# Designing a minibinder against a Morchella ubiquitin-like protein

The target is a ubiquitin-like domain-containing protein from Morchella.

Target sequence: MDVKPDIKPKTIAPGAPLTIIVRSQQHGELAFKIKSSAPFYKVANAYCKTKGINPSSVRFHSDGVRLVNDKTIAELDLEPEEDEDGLKVYIEAFLEQVGGDGGRCSKY

Starting minibinder: SKPKVKIEIIREGGRLKIIIYFQAEDDDIMELIIEIENPSDENEIREAVRNAIRFAANFFEDEDSEEARRIINEIYNKIYRVIRRQ

Predicted starting complex, target first:
Amino acid sequence: MDVKPDIKPKTIAPGAPLTIIVRSQQHGELAFKIKSSAPFYKVANAYCKTKGINPSSVRFHSDGVRLVNDKTIAELDLEPEEDEDGLKVYIEAFLEQVGGDGGRCSKY
Amino acid sequence: SKPKVKIEIIREGGRLKIIIYFQAEDDDIMELIIEIENPSDENEIREAVRNAIRFAANFFEDEDSEEARRIINEIYNKIYRVIRRQ
């Protein structure tokens, strides 16, 4: 039996399609499917436009690392998860509001 | 050049999934995926439609152009047509 894990690190090949899930506590979650050769700002802009957020007031992170908008998705070195539908990554959107975490927290 | 839009609405159990395929000029296709947990919830439907329309507007330089308005109306009508079939 090998002492190493059987799971290999996954990377996102340039041009590979993937699902990007972008979420924030204040504005919720959206799922986008796009090729990894596309620049990340297309996803960031789509999320902000769809949710009515000023792009300059939002920072995007994956696994604690702040993402740079002008790189392609493949260049961001994201850690994808794989499921039956393909590759998936999770991105957190943080607004520049002090104390805004869950501020209008009502169920539904 | 003209953006290309395709809208699919899929029933999965008691849910609806709305997929909006958008391609600006010769760029790669970007898909927005919206799930509606309860198609009878008017607020959830309105929010889903609003999200879909705003997503589509992201791809037009002029949201008030005839083409943008036509596509936005198509999204609106297609979503509500499927819902009314219930």
């Amino acid at each position: 039996m090998d002492v190493k894990p059987d799971i290999k690190p996954k990377t996102i090949a340039p041009g590979a399609p993937l699902t990007i899930i972008v979420r924030s506590q204040q504005h919720g979650e959206l799922a986008f499917k796009i090729k990894s050769s596309a620049p990340f700002y297309k996803v960031a802009n789509a999320y902000c436009k769809t949710k009515g957020i000023n792009p300059s007031s939002v920072r995007f992170h994956s696994d604690g690392v702040r993402l740079v908008n002008d790189k392609t998705i493949a260049e961001l070195d994201l850690e994808p998860e794989e499921d039956e539908d393909g590759l998936k990554v999770y991105i957190e959107a943080f607004l520049e509001q002090v104390g805004g975490d869950g501020g209008r927290c009502s169920k539904y | 050049s003209k953006p290309k839009v395709k809208i699919e609405i899929i029933r999965e159990g008691g849910r609806l999934k709305i997929i909006i395929y958008f391609q600006a000029e010769d760029d790669d296709i970007m898909e927005l995926i919206i799930e509606i947990e309860n198609p009878s919830d008017e607020n959830e439907i309105r929010e889903a439609v609003r999200n879909a329309i705003r997503f589509a507007a992201n791809f037009f330089e002029d949201e008030d152009s005839e083409e943008a308005r036509r596509i936005i109306n198509e999204i609106y009508n297609k979503i509500y047509r499927v819902i009314r079939r219930q």

Every structure and binding outcome here is predicted, and none has been measured.

## The binder's contact loop and first helix

Does changing isoleucine 29 to methionine and glutamate 47 to lysine make the binder a weaker or stronger partner? Weaker, the prediction suggests. Loop position 29 only grazes the target either way. Lys47, on the first helix, loses the glutamate's faint contact with target Lys51, perhaps through charge repulsion, and binder Asp28 stops resting against target Lys35.

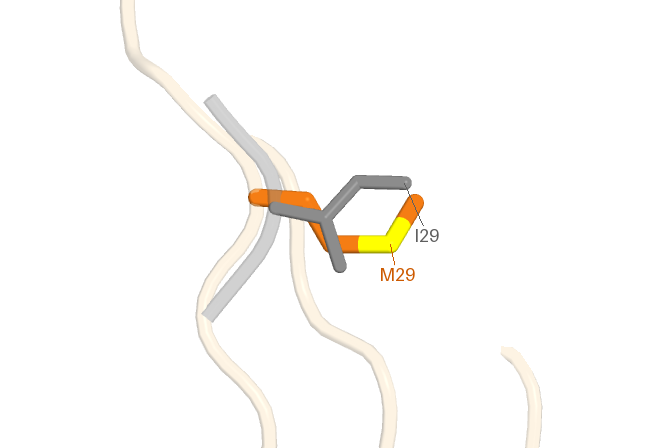
Isoleucine 29 to methionine, old side chain gray and new orange, with no target residue (blue in the close-ups) near enough to draw. The close-ups each come from a single predicted structure, whose polar contacts are dashed; a bond that most other predictions lack is treated as absent in the text.

If the best design so far takes alanine 57 to serine, which way does predicted binding move? Downward. Both helix residues merely brush target Lys49, but binder Glu63 loses its salt bridge to that lysine. Serine favors helices less than alanine does, which may unsettle this region.

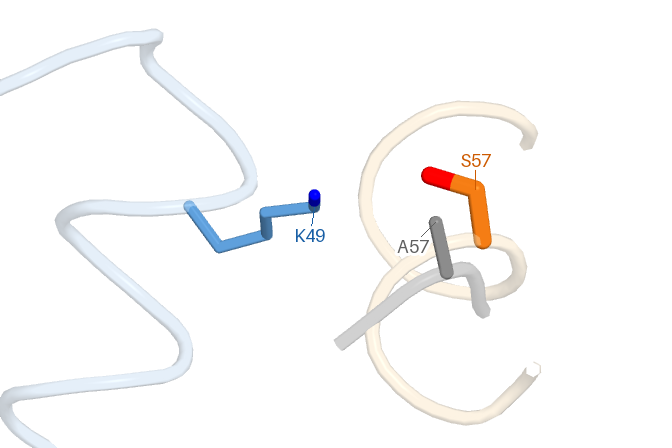
Alanine 57 to serine, with target Lys49.

Would one expect asparagine 51 to alanine with phenylalanine 55 to isoleucine to bind less well? Yes, far weaker binding is anticipated, with no reliable docking. On the binder's helix, Asn51 lies against target Thr50, and Phe55 against target Phe32 and Ala46. Shrinking both probably leaves this surface poorly covered.

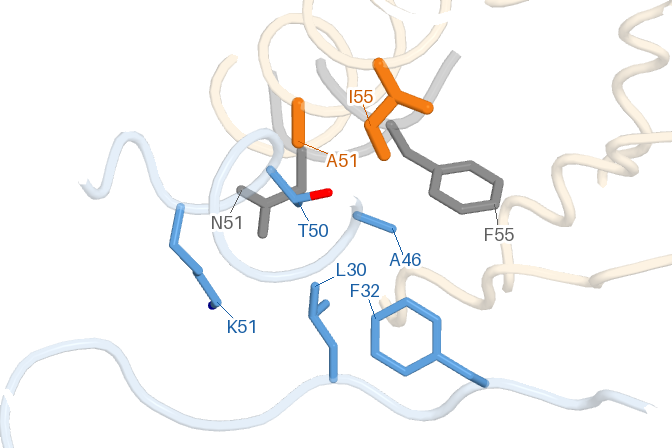
Asparagine 51 to alanine and phenylalanine 55 to isoleucine, with target Leu30, Phe32, Ala46, Thr50 and Lys51.

## The binder's third strand

Is leucine 32 to lysine with isoleucine 33 to tryptophan bad news for binding? Yes, predicted binding suffers badly, and the binder's placement becomes uncertain. Binder Leu32 sits against target Leu30 and Phe32, while binder Ile33 shares a backbone hydrogen bond with target Ala31. A charge on that oily patch, or a bulky ring beside it, could disrupt the pairing of the strands.

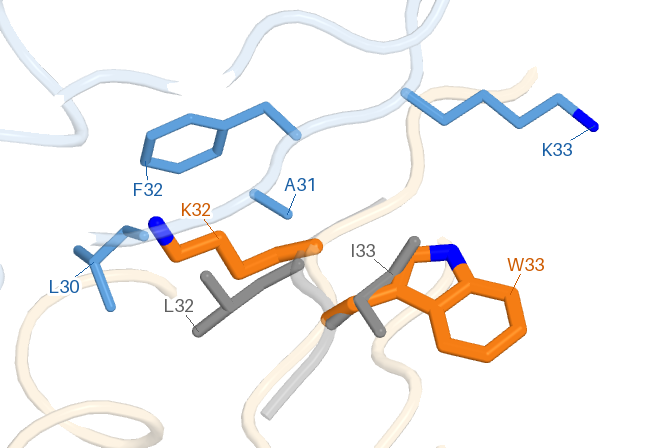
Leucine 32 to lysine and isoleucine 33 to tryptophan, laid onto the earlier pose, with target Leu30, Ala31, Phe32 and Lys33.

Is a variant with aspartate 27 to tyrosine and glutamate 31 to tryptophan a weaker or stronger partner? Much weaker, it appears, as no convincing complex is predicted. Binder Asp27 forms a salt bridge with target Lys42, and binder Glu31 lies against target Lys33, their backbones hydrogen-bonded. Large aromatic rings in place of these acids may remove attraction and add crowding.

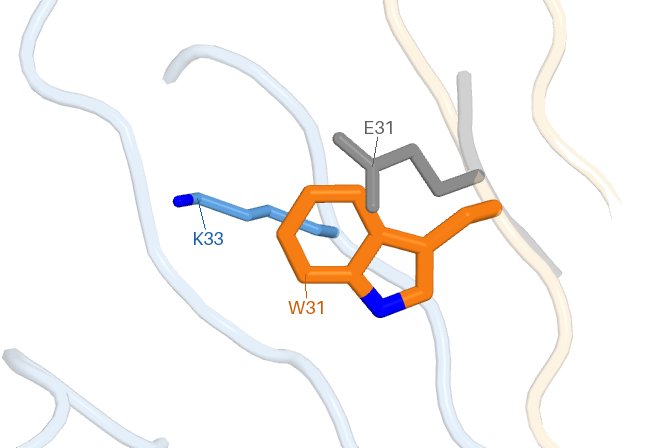
Glutamate 31 to tryptophan, with target Lys33.

Where does binding go with glutamate 31 to glutamine and phenylalanine 55 to leucine? Sharply downward, in the prediction, with no dependable binding position. The changes look mild, but they remove a negative charge beside target Lys33 and the ring that meets target Phe32. Either loss could be responsible.

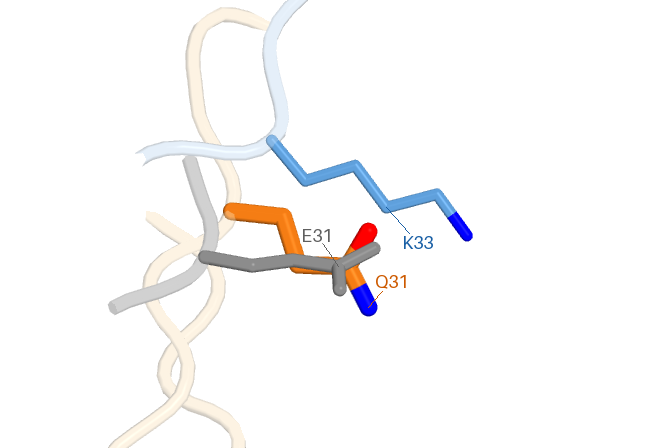
Glutamate 31 to glutamine, with target Lys33.

Should leucine 32 to methionine bind less well than the best design so far? Yes, weaker binding is anticipated. Methionine still touches target Leu30 and Phe32 and also reaches target Thr50, while binder Glu63 loses its bridge to target Lys49. Leucine's branched, less flexible shape may simply fit better.

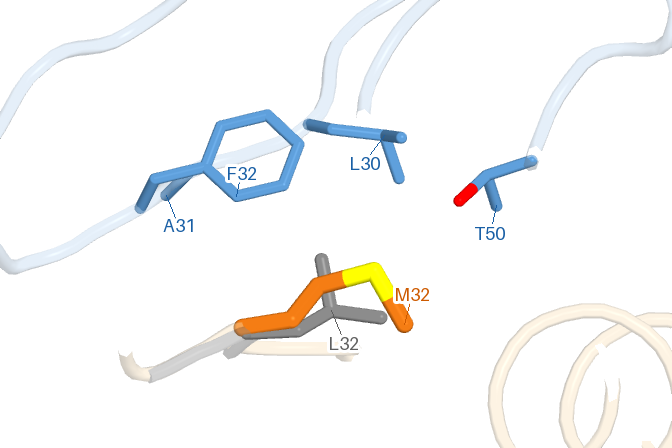
Leucine 32 to methionine, with target Leu30, Ala31, Phe32 and Thr50.

Is glutamate 12 to arginine with methionine 30 to leucine bad news? No, predicted binding rises, and both changes are carried forward. Position 12, on the first strand, has no lasting target contact in either form. Binder Leu30 keeps methionine's contacts with target Phe32 and Ile34 but gives up Val43 and Ala46, and binder Asp28 no longer leans on target Lys35. The contacts do not explain the gain, and neither change can claim it alone.

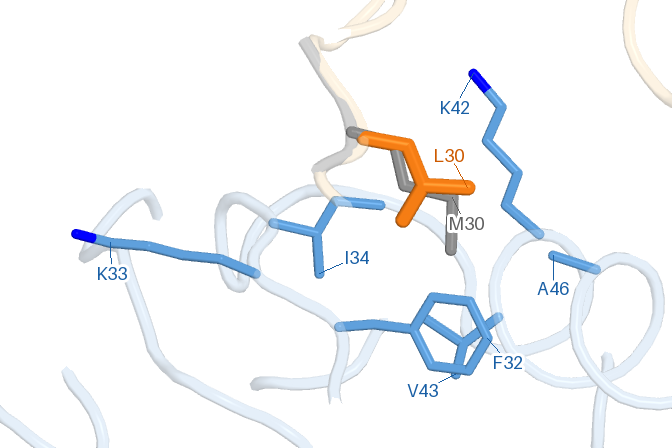
Methionine 30 to leucine, with target Phe32, Lys33, Ile34, Lys42, Val43 and Ala46.

## The helix and strand around target Phe32

Does asparagine 58 to glycine make a weaker or stronger partner? Stronger, according to the prediction, so Gly58 stays. Binder Asn58 presses against target Lys49, which glycine only skims. Meanwhile binder Arg54 gains a hydrogen bond to the backbone of target Thr50, and binder Ile33 comes against target Lys33. Removing the side chain may let the helix settle more comfortably.

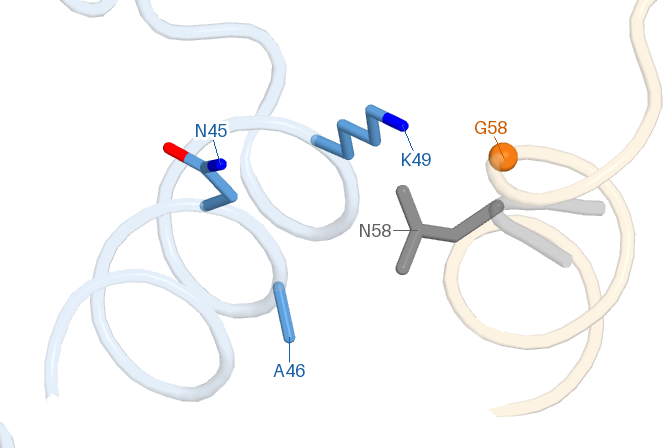
Asparagine 58 to glycine, with target Asn45, Ala46 and Lys49.

If the best design so far acquires isoleucine 33 to asparagine and phenylalanine 55 to tyrosine, how does predicted binding move? Steeply downward, leaving no trustworthy pose. Binder Ile33 meets target Ala31 and Lys33, and binder Phe55 meets target Phe32, Ala46 and Thr50. Asparagine suits strands poorly, and tyrosine's hydroxyl may be costly to bury.

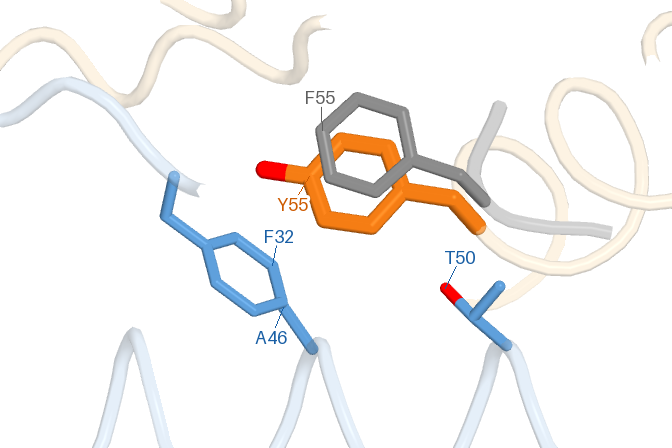
Phenylalanine 55 to tyrosine, with target Phe32, Ala46 and Thr50.

Would isoleucine 29 to serine with leucine 30 to valine be expected to bind less well? Yes, the prediction is weaker. Position 29 remains marginal, and binder Val30 still touches target Phe32 and Ile34, though it may fill the space less fully. Binder Arg54 loses its hydrogen bond to target Thr50, while binder Lys17 gains a salt bridge to target Asp85.

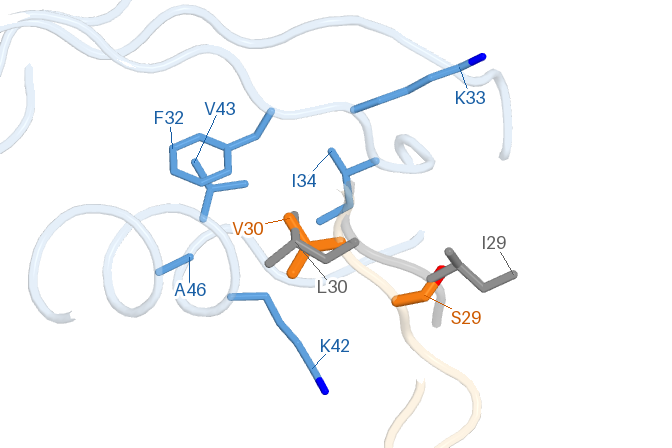
Isoleucine 29 to serine and leucine 30 to valine, with target Phe32, Lys33, Ile34, Lys42, Val43 and Ala46.

Does leucine 32 to histidine with isoleucine 33 to leucine spell trouble? Yes, predicted binding falls greatly, and no docking is credible. Histidine brings a polar ring to the oily patch of target Leu30 and Phe32. Leucine also favors strands less than isoleucine, which might loosen the backbone bond to target Ala31.

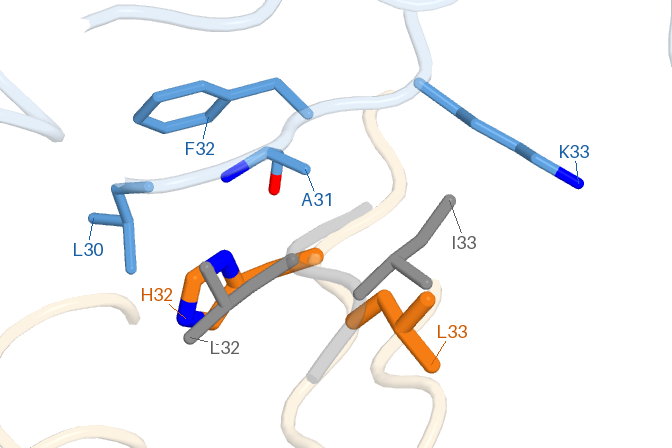
Leucine 32 to histidine and isoleucine 33 to leucine, with target Leu30, Ala31, Phe32 and Lys33.

## Around the target's lysines

Is the glutamate 31 to leucine variant a weaker or stronger partner? Far weaker, the modelling suggests. Leucine keeps both the backbone hydrogen bond and the close contact with target Lys33, so the contacts leave the drop unexplained. One possibility is that a bulky side chain with no negative charge sits poorly beside this lysine.

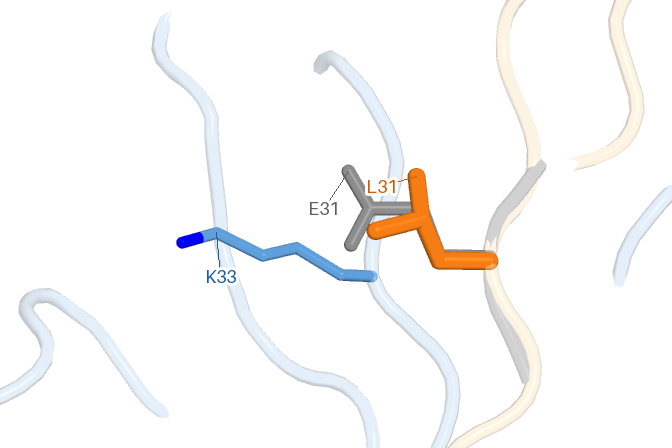
Glutamate 31 to leucine, with target Lys33.

Which way does binding move with aspartate 28 to alanine and arginine 54 to glycine? Downward, the prediction says. The binder gives up Asp28's salt bridge to target Lys42, along with Arg54's packing and hydrogen bond at target Thr50. The small replacements hardly reach the target, and binder Asn51 also leaves that threonine. Losing either anchor could account for the decline.

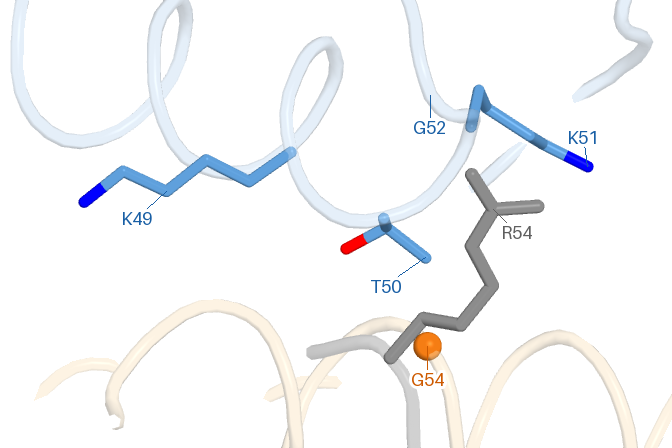
Arginine 54 to glycine, with target Lys49, Thr50, Lys51 and Gly52.

Would one anticipate poorer binding from aspartate 26 to asparagine? Yes, poorer binding is predicted. Binder Asp26, in the loop, forms a salt bridge with target Lys42, whereas the similarly shaped asparagine holds no steady contact. Other contacts shift too, including the loss of binder Arg54's hydrogen bond, but the charge itself seems useful.

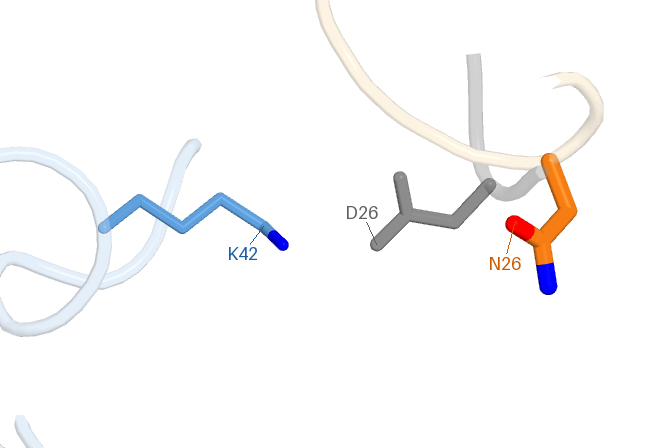
Aspartate 26 to asparagine, with target Lys42.

Is leucine 30 to methionine with asparagine 51 to glutamate bad news? Yes, predicted binding suffers heavily. Binder Met30 adds contacts with target Lys42, Val43 and Ala46. Binder Glu51 forms a salt bridge with target Lys51, but binder Glu47 loses its own, and asparagine's contact with target Leu30 disappears. The new acid may be merely competing with its neighbor, though the two changes cannot be separated.

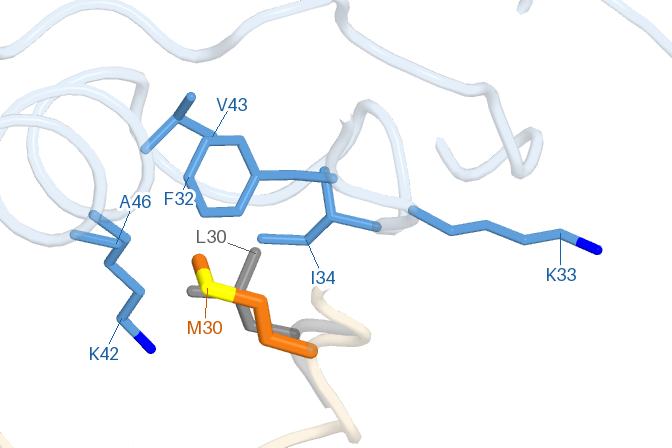
Leucine 30 to methionine, with target Phe32, Lys33, Ile34, Lys42, Val43 and Ala46.

Does glutamate 31 to alanine with valine 82 to alanine give a weaker or stronger partner? Stronger, by prediction, and both changes are kept. Binder Ala31 preserves the backbone bond and contact with target Lys33, while position 82, on the second helix, has no steady contact before or after. Binder Arg12 and Lys17 gain salt bridges to target Asp85, and binder Asp28 settles against target Ala38. Position 31 evidently needs no charge, perhaps provided it is small, though the credit may be shared.

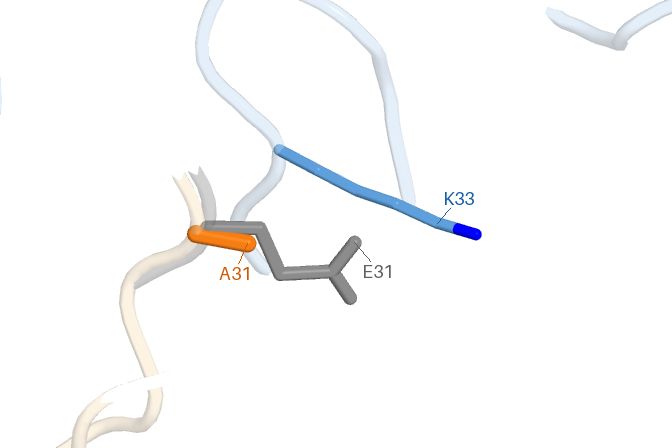
Glutamate 31 to alanine, with target Lys33.

If the best design so far takes tyrosine 21 to histidine and glutamate 63 to arginine, where does predicted binding go? Downward. Binder Tyr21's slight touch on target Lys33 vanishes, as does binder Glu63's salt bridge to target Lys49, which arginine would plausibly repel. Binder Gly58 gains a backbone hydrogen bond to that lysine, but the bridges from binder Arg12 and Asp27 are lost.

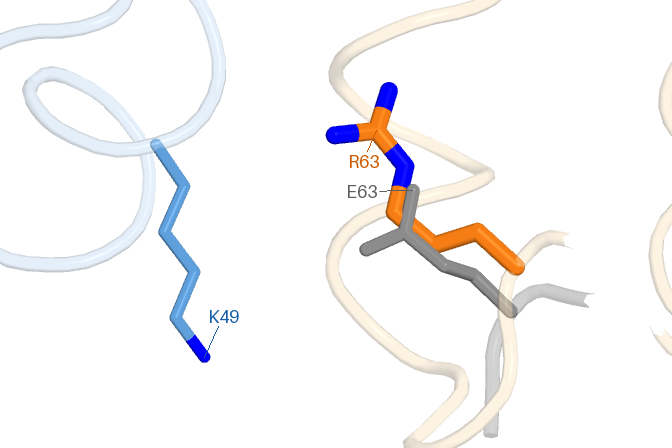
Glutamate 63 to arginine, with target Lys49.

## The whole interface

The best design overall carries glutamate 12 to arginine, methionine 30 to leucine, glutamate 31 to alanine, asparagine 58 to glycine and valine 82 to alanine. It is predicted to bind far better than the starting design, with a confidently modelled interface.

Final sequence: SKPKVKIEIIRRGGRLKIIIYFQAEDDDILALIIEIENPSDENEIREAVRNAIRFAAGFFEDEDSEEARRIINEIYNKIYRAIRRQ

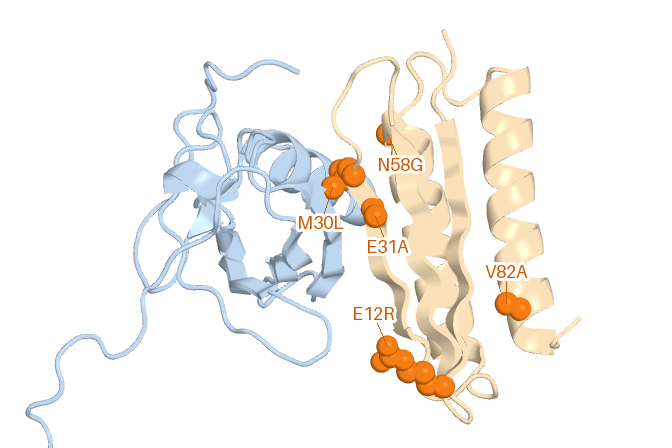
The final complex, target pale blue and binder pale orange, with side chains that differ from the start shown as orange spheres.

What does this target want from a binder? The predictions favor a strand whose positions 31 and 33 pair by backbone with target Lys33 and Ala31, with alanine at 31 and isoleucine at 33. Binder Leu30, Leu32 and Phe55 supply the hydrophobic cover around target Phe32. On the helix, the favored set is Asn51 and Arg54 against target Thr50, with glycine at 58.

Around this center, the predictions favor complementary charges: binder acids at 26 to 28 near target Lys42, at 47 for target Lys51 and at 63 for target Lys49, with binder Arg12 and Lys17 facing target Asp85. They argue against bulky uncharged residues at 31, polar or charged ones at 32, replacing Phe55, and positive charges facing the target's lysines, although much of this evidence comes from paired changes. Extra contacts alone are a poor guide, since methionine at 30 or 32 touches more of the target than leucine yet appears in designs predicted to bind less well.